Student: Which surface of the target, a ferric uptake regulation protein from Burkholderiales, does this minibinder cover? Here are the sequences.

Target: MKKNAPDFQSLAEEQLRSSSLRTTDARIRVLATLLGARHALSHQDVQDKLVDMDRVTLYRALDGLTDAGLAHKISGDDRVFRYNAGVEETEAGHGHAHHHQHGHFKCTRCAKVFCIDNVDEKLFNTDMDSKQGNSSLTLRQQLQKILQSTLGKGFQSHEVELTIKGWCAECALQAK

Starting binder: DESRLEEEFYYFFSQLYELIKRRRRGEPNEEEFERAFRAFKRKFGDSREEYREVFDDLRREYYR

Backbone model:
């Protein structure tokens, strides 16, 4: 199937029109850049693709997209912010805004960061679920039970982060 | 490297920009902003010529 690749500019325009943000050329171009990326992008990564955009304009666009929920800002331990846009699926992409946990894969060779969506649902949906009629138990809830059994009652888990570190596929192929 | 310098610049820039947003929401923070702004300029002021324009724009926006 060589046709029907998403037109990322059109996708960006659509997402902006359905949001509370005023649609501007800067916001369209930045969001389209994030939508087309295969990993989370830093400010410099986006600037390299939008060479004519003013630095402050670029930052304001990223900040506005993040505040509106059209981009996700990832803080790293390397003092580099990275941004990822959601890919909106036509049949399953309009889920609930709920407390599901995102995972990240961090390549230790090239420093690229990849987002792993729906980690709770993917990890929970196993055939070893002890109650087939109760399939709503998330990984977060299982970890909360482990937390309390290990550290004692009264501990509350508000957020769980999954981080996987290793070599991305590209770096693994370059094995040198 | 040069990419690392640029990313660290944006990291500190974002902290100052958050103070601007807080001020516009009614939180007074001028002393905190000026302290952070001076540290930001001291750290990056001679790194690249184009950063000077960013400093001027940032301070102007705070006091707008």
């Amino acid at each position: 199937m060589k046709k029907n690749a998403p037109d990322f500019q059109s996708l960006a325009e659509e997402q902006l029109r359905s949001s509370s943000l005023r649609t501007t050329d800067a916001r369209i171009r930045v969001l389209a850049t994030l939508l087309g990326a295969r990993h989370a992008l830093s400010h410099q990564d986006v600037q390299d693709k939008l060479v004519d955009m003013d630095r402050v304009t670029l930052y304001r666009a990223l900040d506005g997209l993040t505040d509106a929920g059209l981009a996700h800002k990832i803080s790293g331990d390397d003092r580099v912010f990275r941004y990822n846009a959601g890919v909106e699926e036509t049949e399953a992409g309009h889920g609930h805004a709920h407390h599901h946990q995102h995972g990240h894969f961090k390549c230790t060779r090239c420093a690229k960061v990849f987002c792993i969506d729906n980690v709770d649902e993917k990890l929970f949906n196993t055939d070893m679920d002890s109650k087939q009629g109760n399939s709503s138990l998330t990984l977060r809830q299982q970890l909360q039970k482990i937390l309390q059994s290990t550290l004692g009652k009264g501990f509350q888990s508000h957020e769980v982060e999954l981080t996987i570190k290793g070599w991305c596929a590209e770096c693994a192929l370059q094995a040198k | 490297d040069e990419s690392r310098l640029e990313e660290e610049f944006y990291y500190f820039f974002s902290q100052l920009y958050e103070l601007i947003k807080r001020r516009r929401r009614g939180e007074p923070n001028e002393e905190e902003f000026e302290r952070a702004f001076r540290a930001f300029k001291r750290k990056f002021g001679d790194s690249r010529e184009e950063y000077r324009e960013v400093f001027d724009d940032l301070r102007r926006e705070y006091y707008r």

Tutor: The binder's first and third helices cover a helical face of the target carrying R55, V56, Y59, R60, D63 and D67. The first also reaches the target's S42 to Q44 and D78 to F81. All structures and binding effects here are computed, not measured.

Student: Would the binder bind better or worse after E8→D?

Tutor: Neither, it should be similar. This first-helix glutamate only grazes the target's R79, so aspartate gives up little by losing touch. The starting design remains the current lead.

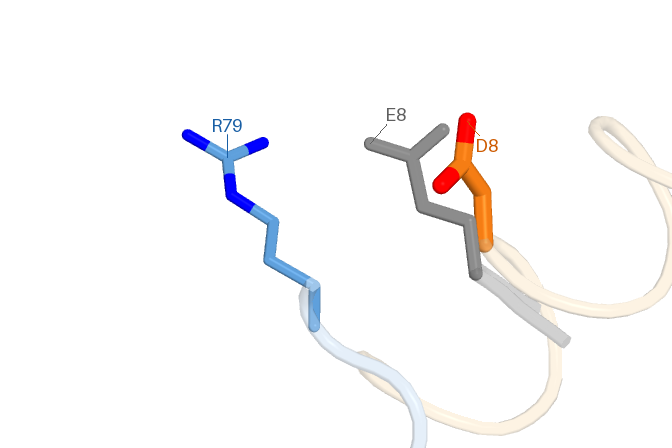
E8→D near the target's R79, with the old side chain gray, the new one orange and target residues blue. Here and below, any dashes link polar atoms that lie close in one sampled model; some don't hold up in repeat predictions, and the text doesn't count them.

Student: How would Y10→G change engagement with the target?

Tutor: It is predicted to strengthen it, making this the current lead. The first-helix tyrosine rests against the target's H43 and R55, while glycine just brushes H43 and Y59. The binder's F9 now meets R55, though its E7 loses a hydrogen bond to the target's Q44 backbone. Perhaps removing the ring lets the helix settle better.

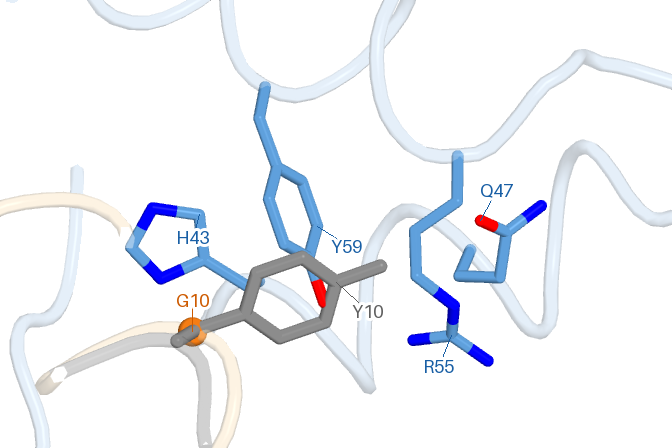
Y10→G beside the target's H43, R55 and Y59.

Student: True or false: with V54→A, the binder no longer binds as well as the current lead.

Tutor: True, predicted binding is far worse, with no reliable placement on the target. This third-helix valine touches the target's V56, and alanine is probably too small to preserve that hydrophobic contact.

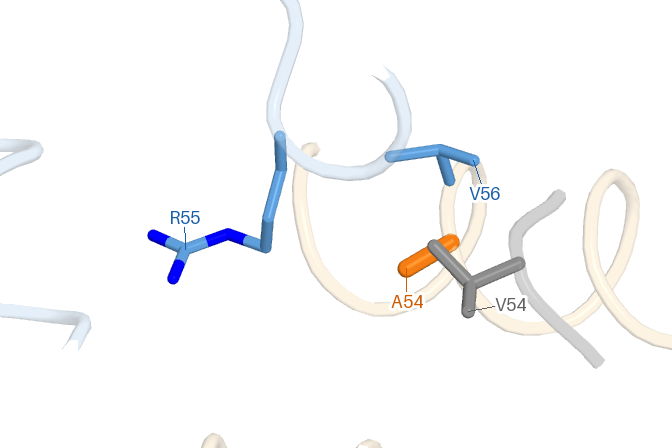
V54→A near the target's R55 and V56.

Student: Should I prioritize F13→L + E50→S when choosing binders to make?

Tutor: No, predicted binding falls sharply and the docking becomes uncertain. The design removes a first-helix ring lying against the target's V56 and Y59, and a third-helix salt bridge to its R55. Either loss could be responsible.

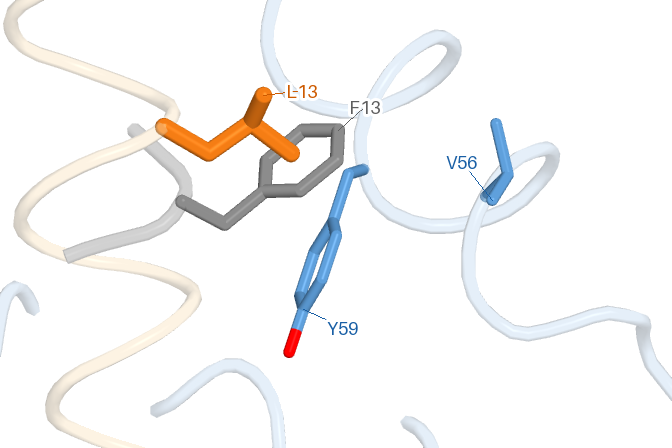
F13→L beside the target's V56 and Y59.

Student: Is binding better or worse after E8→D + F13→Y + Y51→S?

Tutor: Worse, the model suggests. In the current lead, E8 forms a salt bridge with the target's R79, which aspartate loses. Tyrosine 13 keeps the ring's contacts, while serine 51, in the third helix, drops a faint touch on the target's R55. The binder's E50 also loses R55, although its D57 gains the target's R60. The lost charge pairs may matter, but no substitution is isolated.

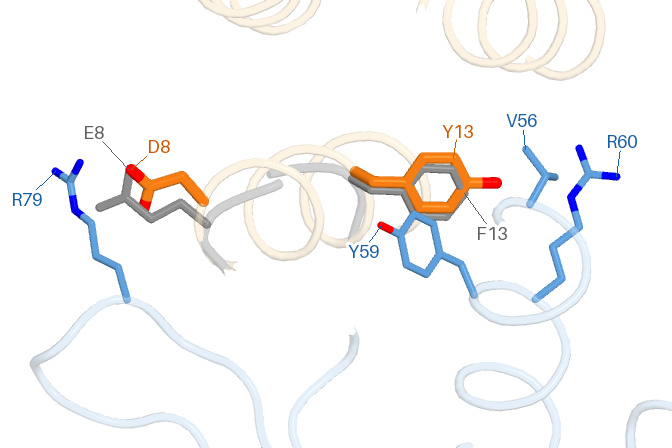
F13→Y and E8→D with the target's V56, Y59, R60 and R79.

Student: What does E6→D + E8→A + E61→D do to engagement?

Tutor: It weakens it greatly in the prediction, leaving no trustworthy complex. First-helix E6 leans on the target's Q44, while E8 and third-helix E61 pair with its R79 and R60. Removing one acid and shortening the other may break those salt bridges.

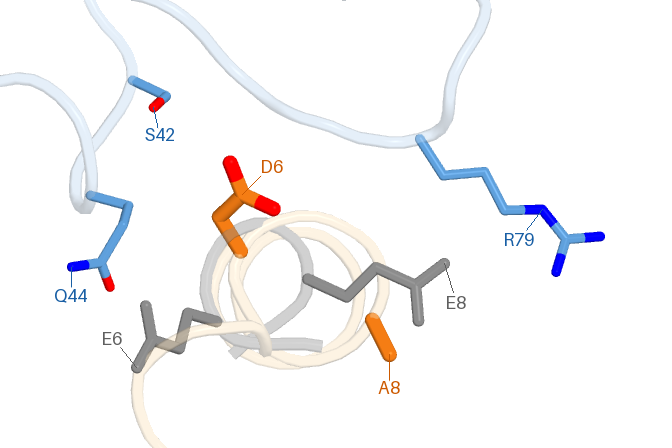
E6→D and E8→A near the target's S42, Q44 and R79.

Student: True or false: with E6→D alone, the binder falls behind the current lead.

Tutor: False, it is predicted to bind better and becomes the current lead. Both acids touch the target's Q44, so the contacts don't explain the gain. The previous failure now points toward E8→A, E61→D or the combination.

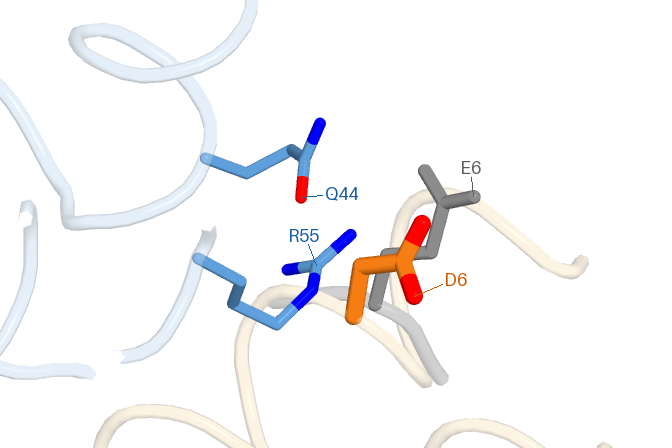
E6→D beside the target's Q44 and R55.

Student: Does K21→R + E50→D deserve priority?

Tutor: No, expected binding falls. At the first helix's far end, arginine keeps lysine's salt bridges to the target's D63 and D67. Aspartate 50 still pairs with the target's R55 but no longer lies snugly against it. That may cost something, though new contacts appear elsewhere and the cause stays unclear.

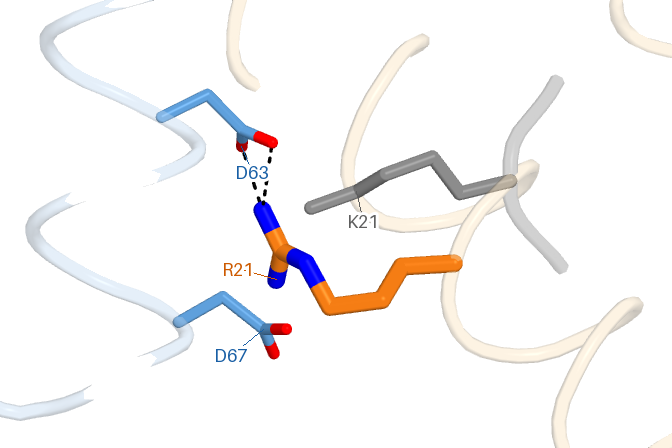
K21→R facing the target's D63 and D67.

Student: With E7→D + F13→Y, would the binder hold the target more tightly or less?

Tutor: More tightly, by prediction, and both substitutions enter the current lead. In the first helix, aspartate 7 keeps contact with the target's S42 and V80, hydrogen-bonds to its Q44 backbone and escapes the like charge of its D45. Tyrosine 13 stays on the target's Y59, trading V56 for a hydrogen bond to R60, which the binder's D57 also engages. Either substitution could be helping.

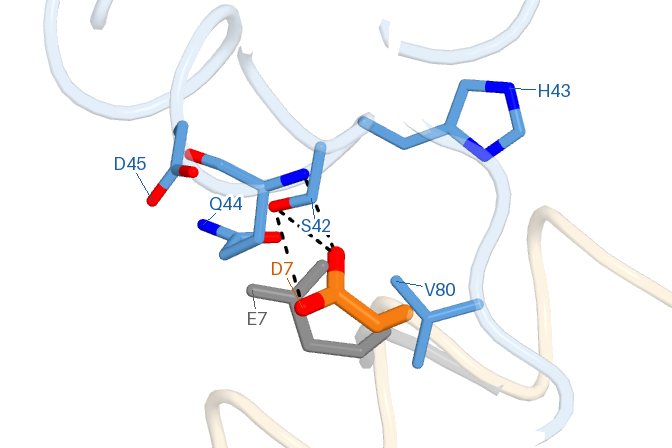
E7→D among the target's S42, Q44, D45 and V80.

Student: How would E18→F affect engagement?

Tutor: Modelled engagement weakens greatly. This first-helix glutamate sits near the target's acidic D63 and D67, so removing its charge looks attractive, yet phenylalanine finds no stable partner. The contacts leave the drop unexplained.

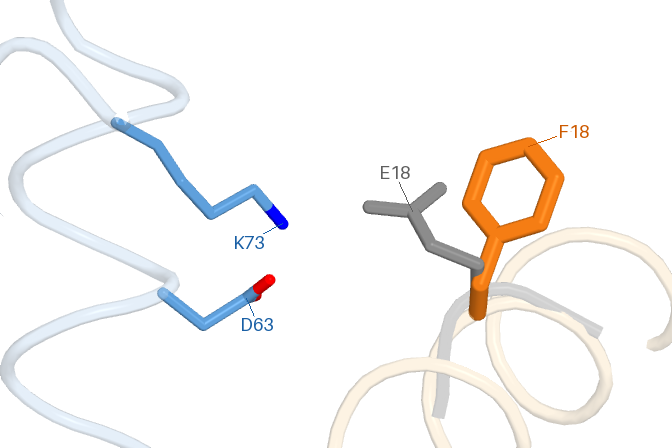
E18→F near the target's D63 and K73.

Student: True or false: Y13→L + Y17→W binds less well than the current lead.

Tutor: True, far less well in the model, which cannot place it convincingly. Y13 meets the target's Y59 and R60, and Y17, a turn along, lies against its R60 and D63. Both designs with leucine 13 fare badly, hinting that a ring matters there, but each carries another substitution.

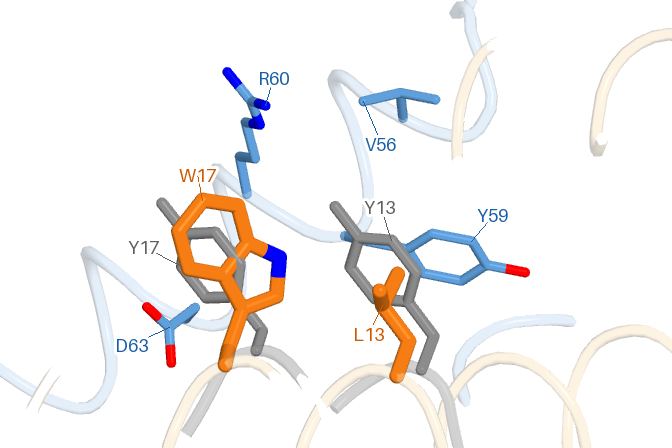
Y13→L and Y17→W facing the target's V56, Y59, R60 and D63.

Student: Should I favor R4→H?

Tutor: No particular reason, as predicted binding is about unchanged and the current lead stays. Near the first helix's start, arginine touches the target's D78 and hydrogen-bonds to its backbone. Histidine lets go, while the binder's D7 gains contact with the target's Q44. The D78 contact seems dispensable.

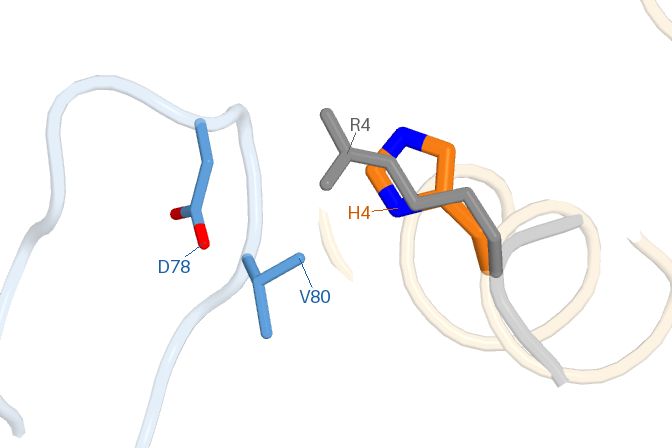
R4→H near the target's D78 and V80.

Student: Better or worse after E61→I?

Tutor: Much worse, apparently, with no dependable predicted complex. The glutamate lies along the target's R60 and forms a salt bridge, which isoleucine cannot. Together with the poor design containing aspartate 61, this suggests that charge and perhaps reach matter.

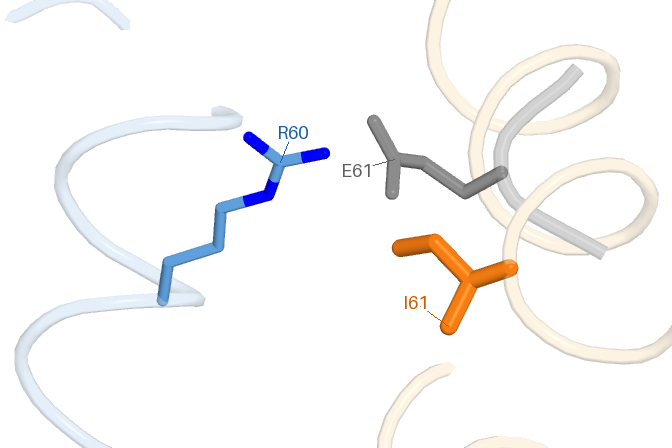
E61→I beside the target's R60.

Student: How does engagement change with Y13→W + S14→M + F55→I?

Tutor: It strengthens in the prediction, and this becomes the current lead. Tryptophan covers the target's V56 and Y59, and the binder's Y17 takes over hydrogen bonding to R60. Neighboring serine 14 touches the target's F81 and hydrogen-bonds to K73, whereas methionine spans H43, Y59, D63 and F81. Third-helix position 55 has no lasting target contact either way. Filling this largely aromatic patch plausibly helps, but the credit can't be divided.

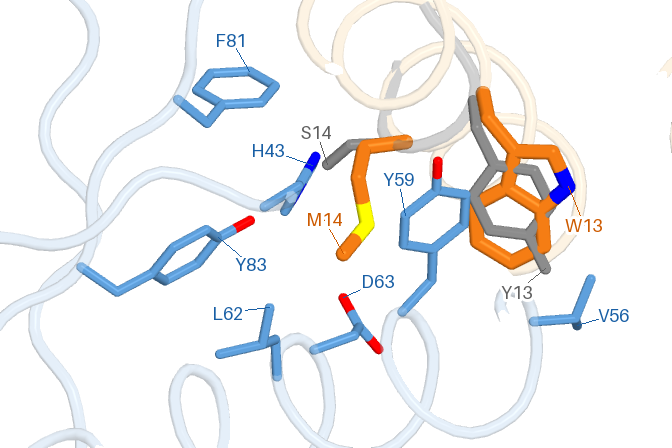
S14→M and Y13→W against the target's H43, V56, Y59, D63 and F81.

Student: True or false: G10→A + Y11→W lowers binding.

Tutor: False, it should bind about as well, so the current lead stands. Alanine makes fuller contact with the target's H43 and Y59, and tryptophan covers its R79, V80 and F81 as tyrosine does. There seems to be room for a methyl at 10 and a larger ring at 11.

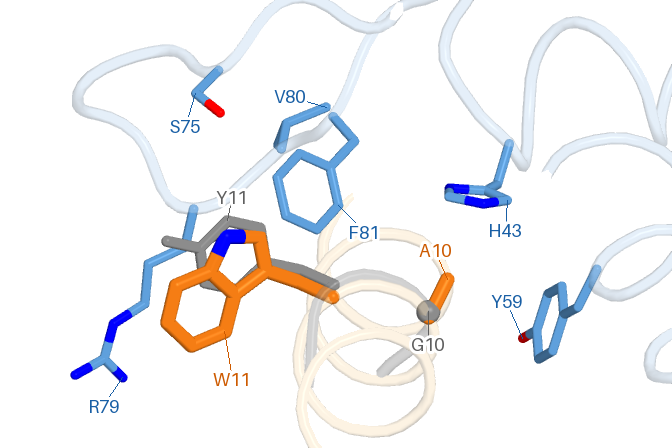
Y11→W and G10→A near the target's H43, Y59, R79, V80 and F81.

Student: Should Y11→L be a priority?

Tutor: No, computed binding drops steeply. Leucine keeps the target's F81 but loses R79 and V80, and the binder's F12, M14 and K21 also shed contacts. A broad ring is probably needed to span this stretch of the target.

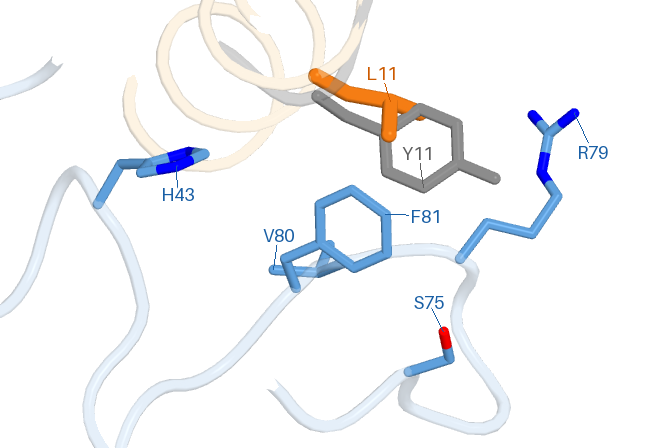
Y11→L beside the target's R79, V80 and F81.

Student: After M14→F, would the binder bind more strongly or more weakly?

Tutor: Neither, it is expected to be similar. Phenylalanine reaches the same target residues as methionine, although the binder's W13 loses the target's V56. Either large hydrophobic side chain appears to fit, and the current lead keeps methionine.

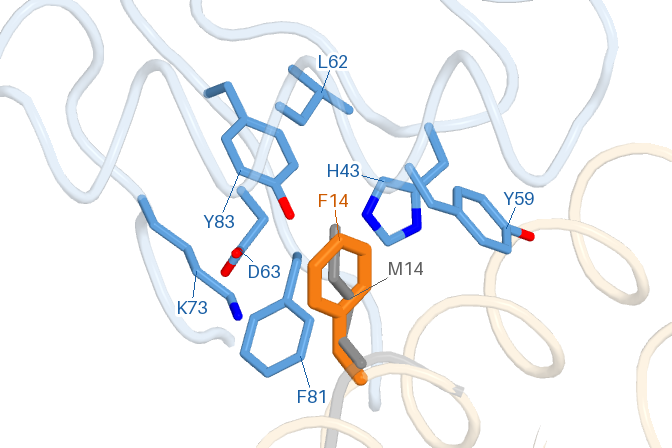
M14→F among the target's H43, Y59, D63 and F81.

Student: Which design is best overall?

Tutor: The one carrying E6→D + E7→D + Y10→G + F13→W + S14→M + F55→I. It is predicted to bind far better than the start, with a confidently modelled interface.

Final binder: DESRLDDEFGYFWMQLYELIKRRRRGEPNEEEFERAFRAFKRKFGDSREEYREVIDDLRREYYR

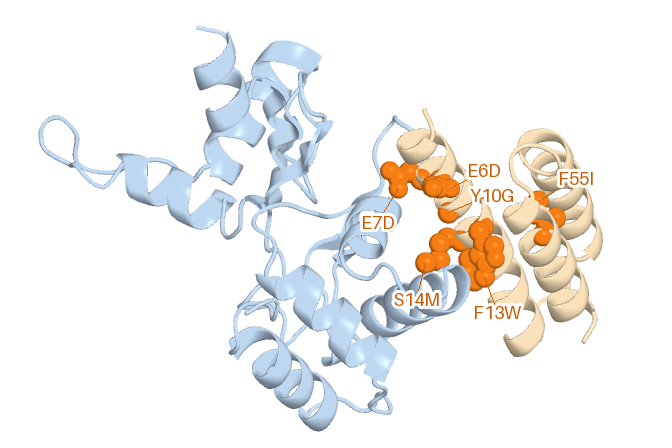
The final complex, target pale blue and binder pale orange, with side chains that differ from the start as orange spheres.

Student: So what does this target want from a binder?

Tutor: The predictions favor a hydrophobic center edged with matching charges. On the first helix, that means an aromatic ring at 11 over the target's R79 to F81, and a tiny residue at 10. They probably also favor a ring at 13 against the target's Y59, and methionine or phenylalanine at 14 between its H43 and F81. On the third helix, they favor valine 54 against the target's V56 and glutamate 61 paired with R60.

Around that center, the best design has aspartates at 6 and 7 by the target's Q44, Y17 at its R60, K21 at D63 and D67, and E50 at R55, though only the substitution at 6 is isolated. Position 4 looks tolerant. The predictions argue against tyrosine at 10, leucine at 11, phenylalanine at 18, alanine at 54 and isoleucine at 61, and less certainly against leucine at 13.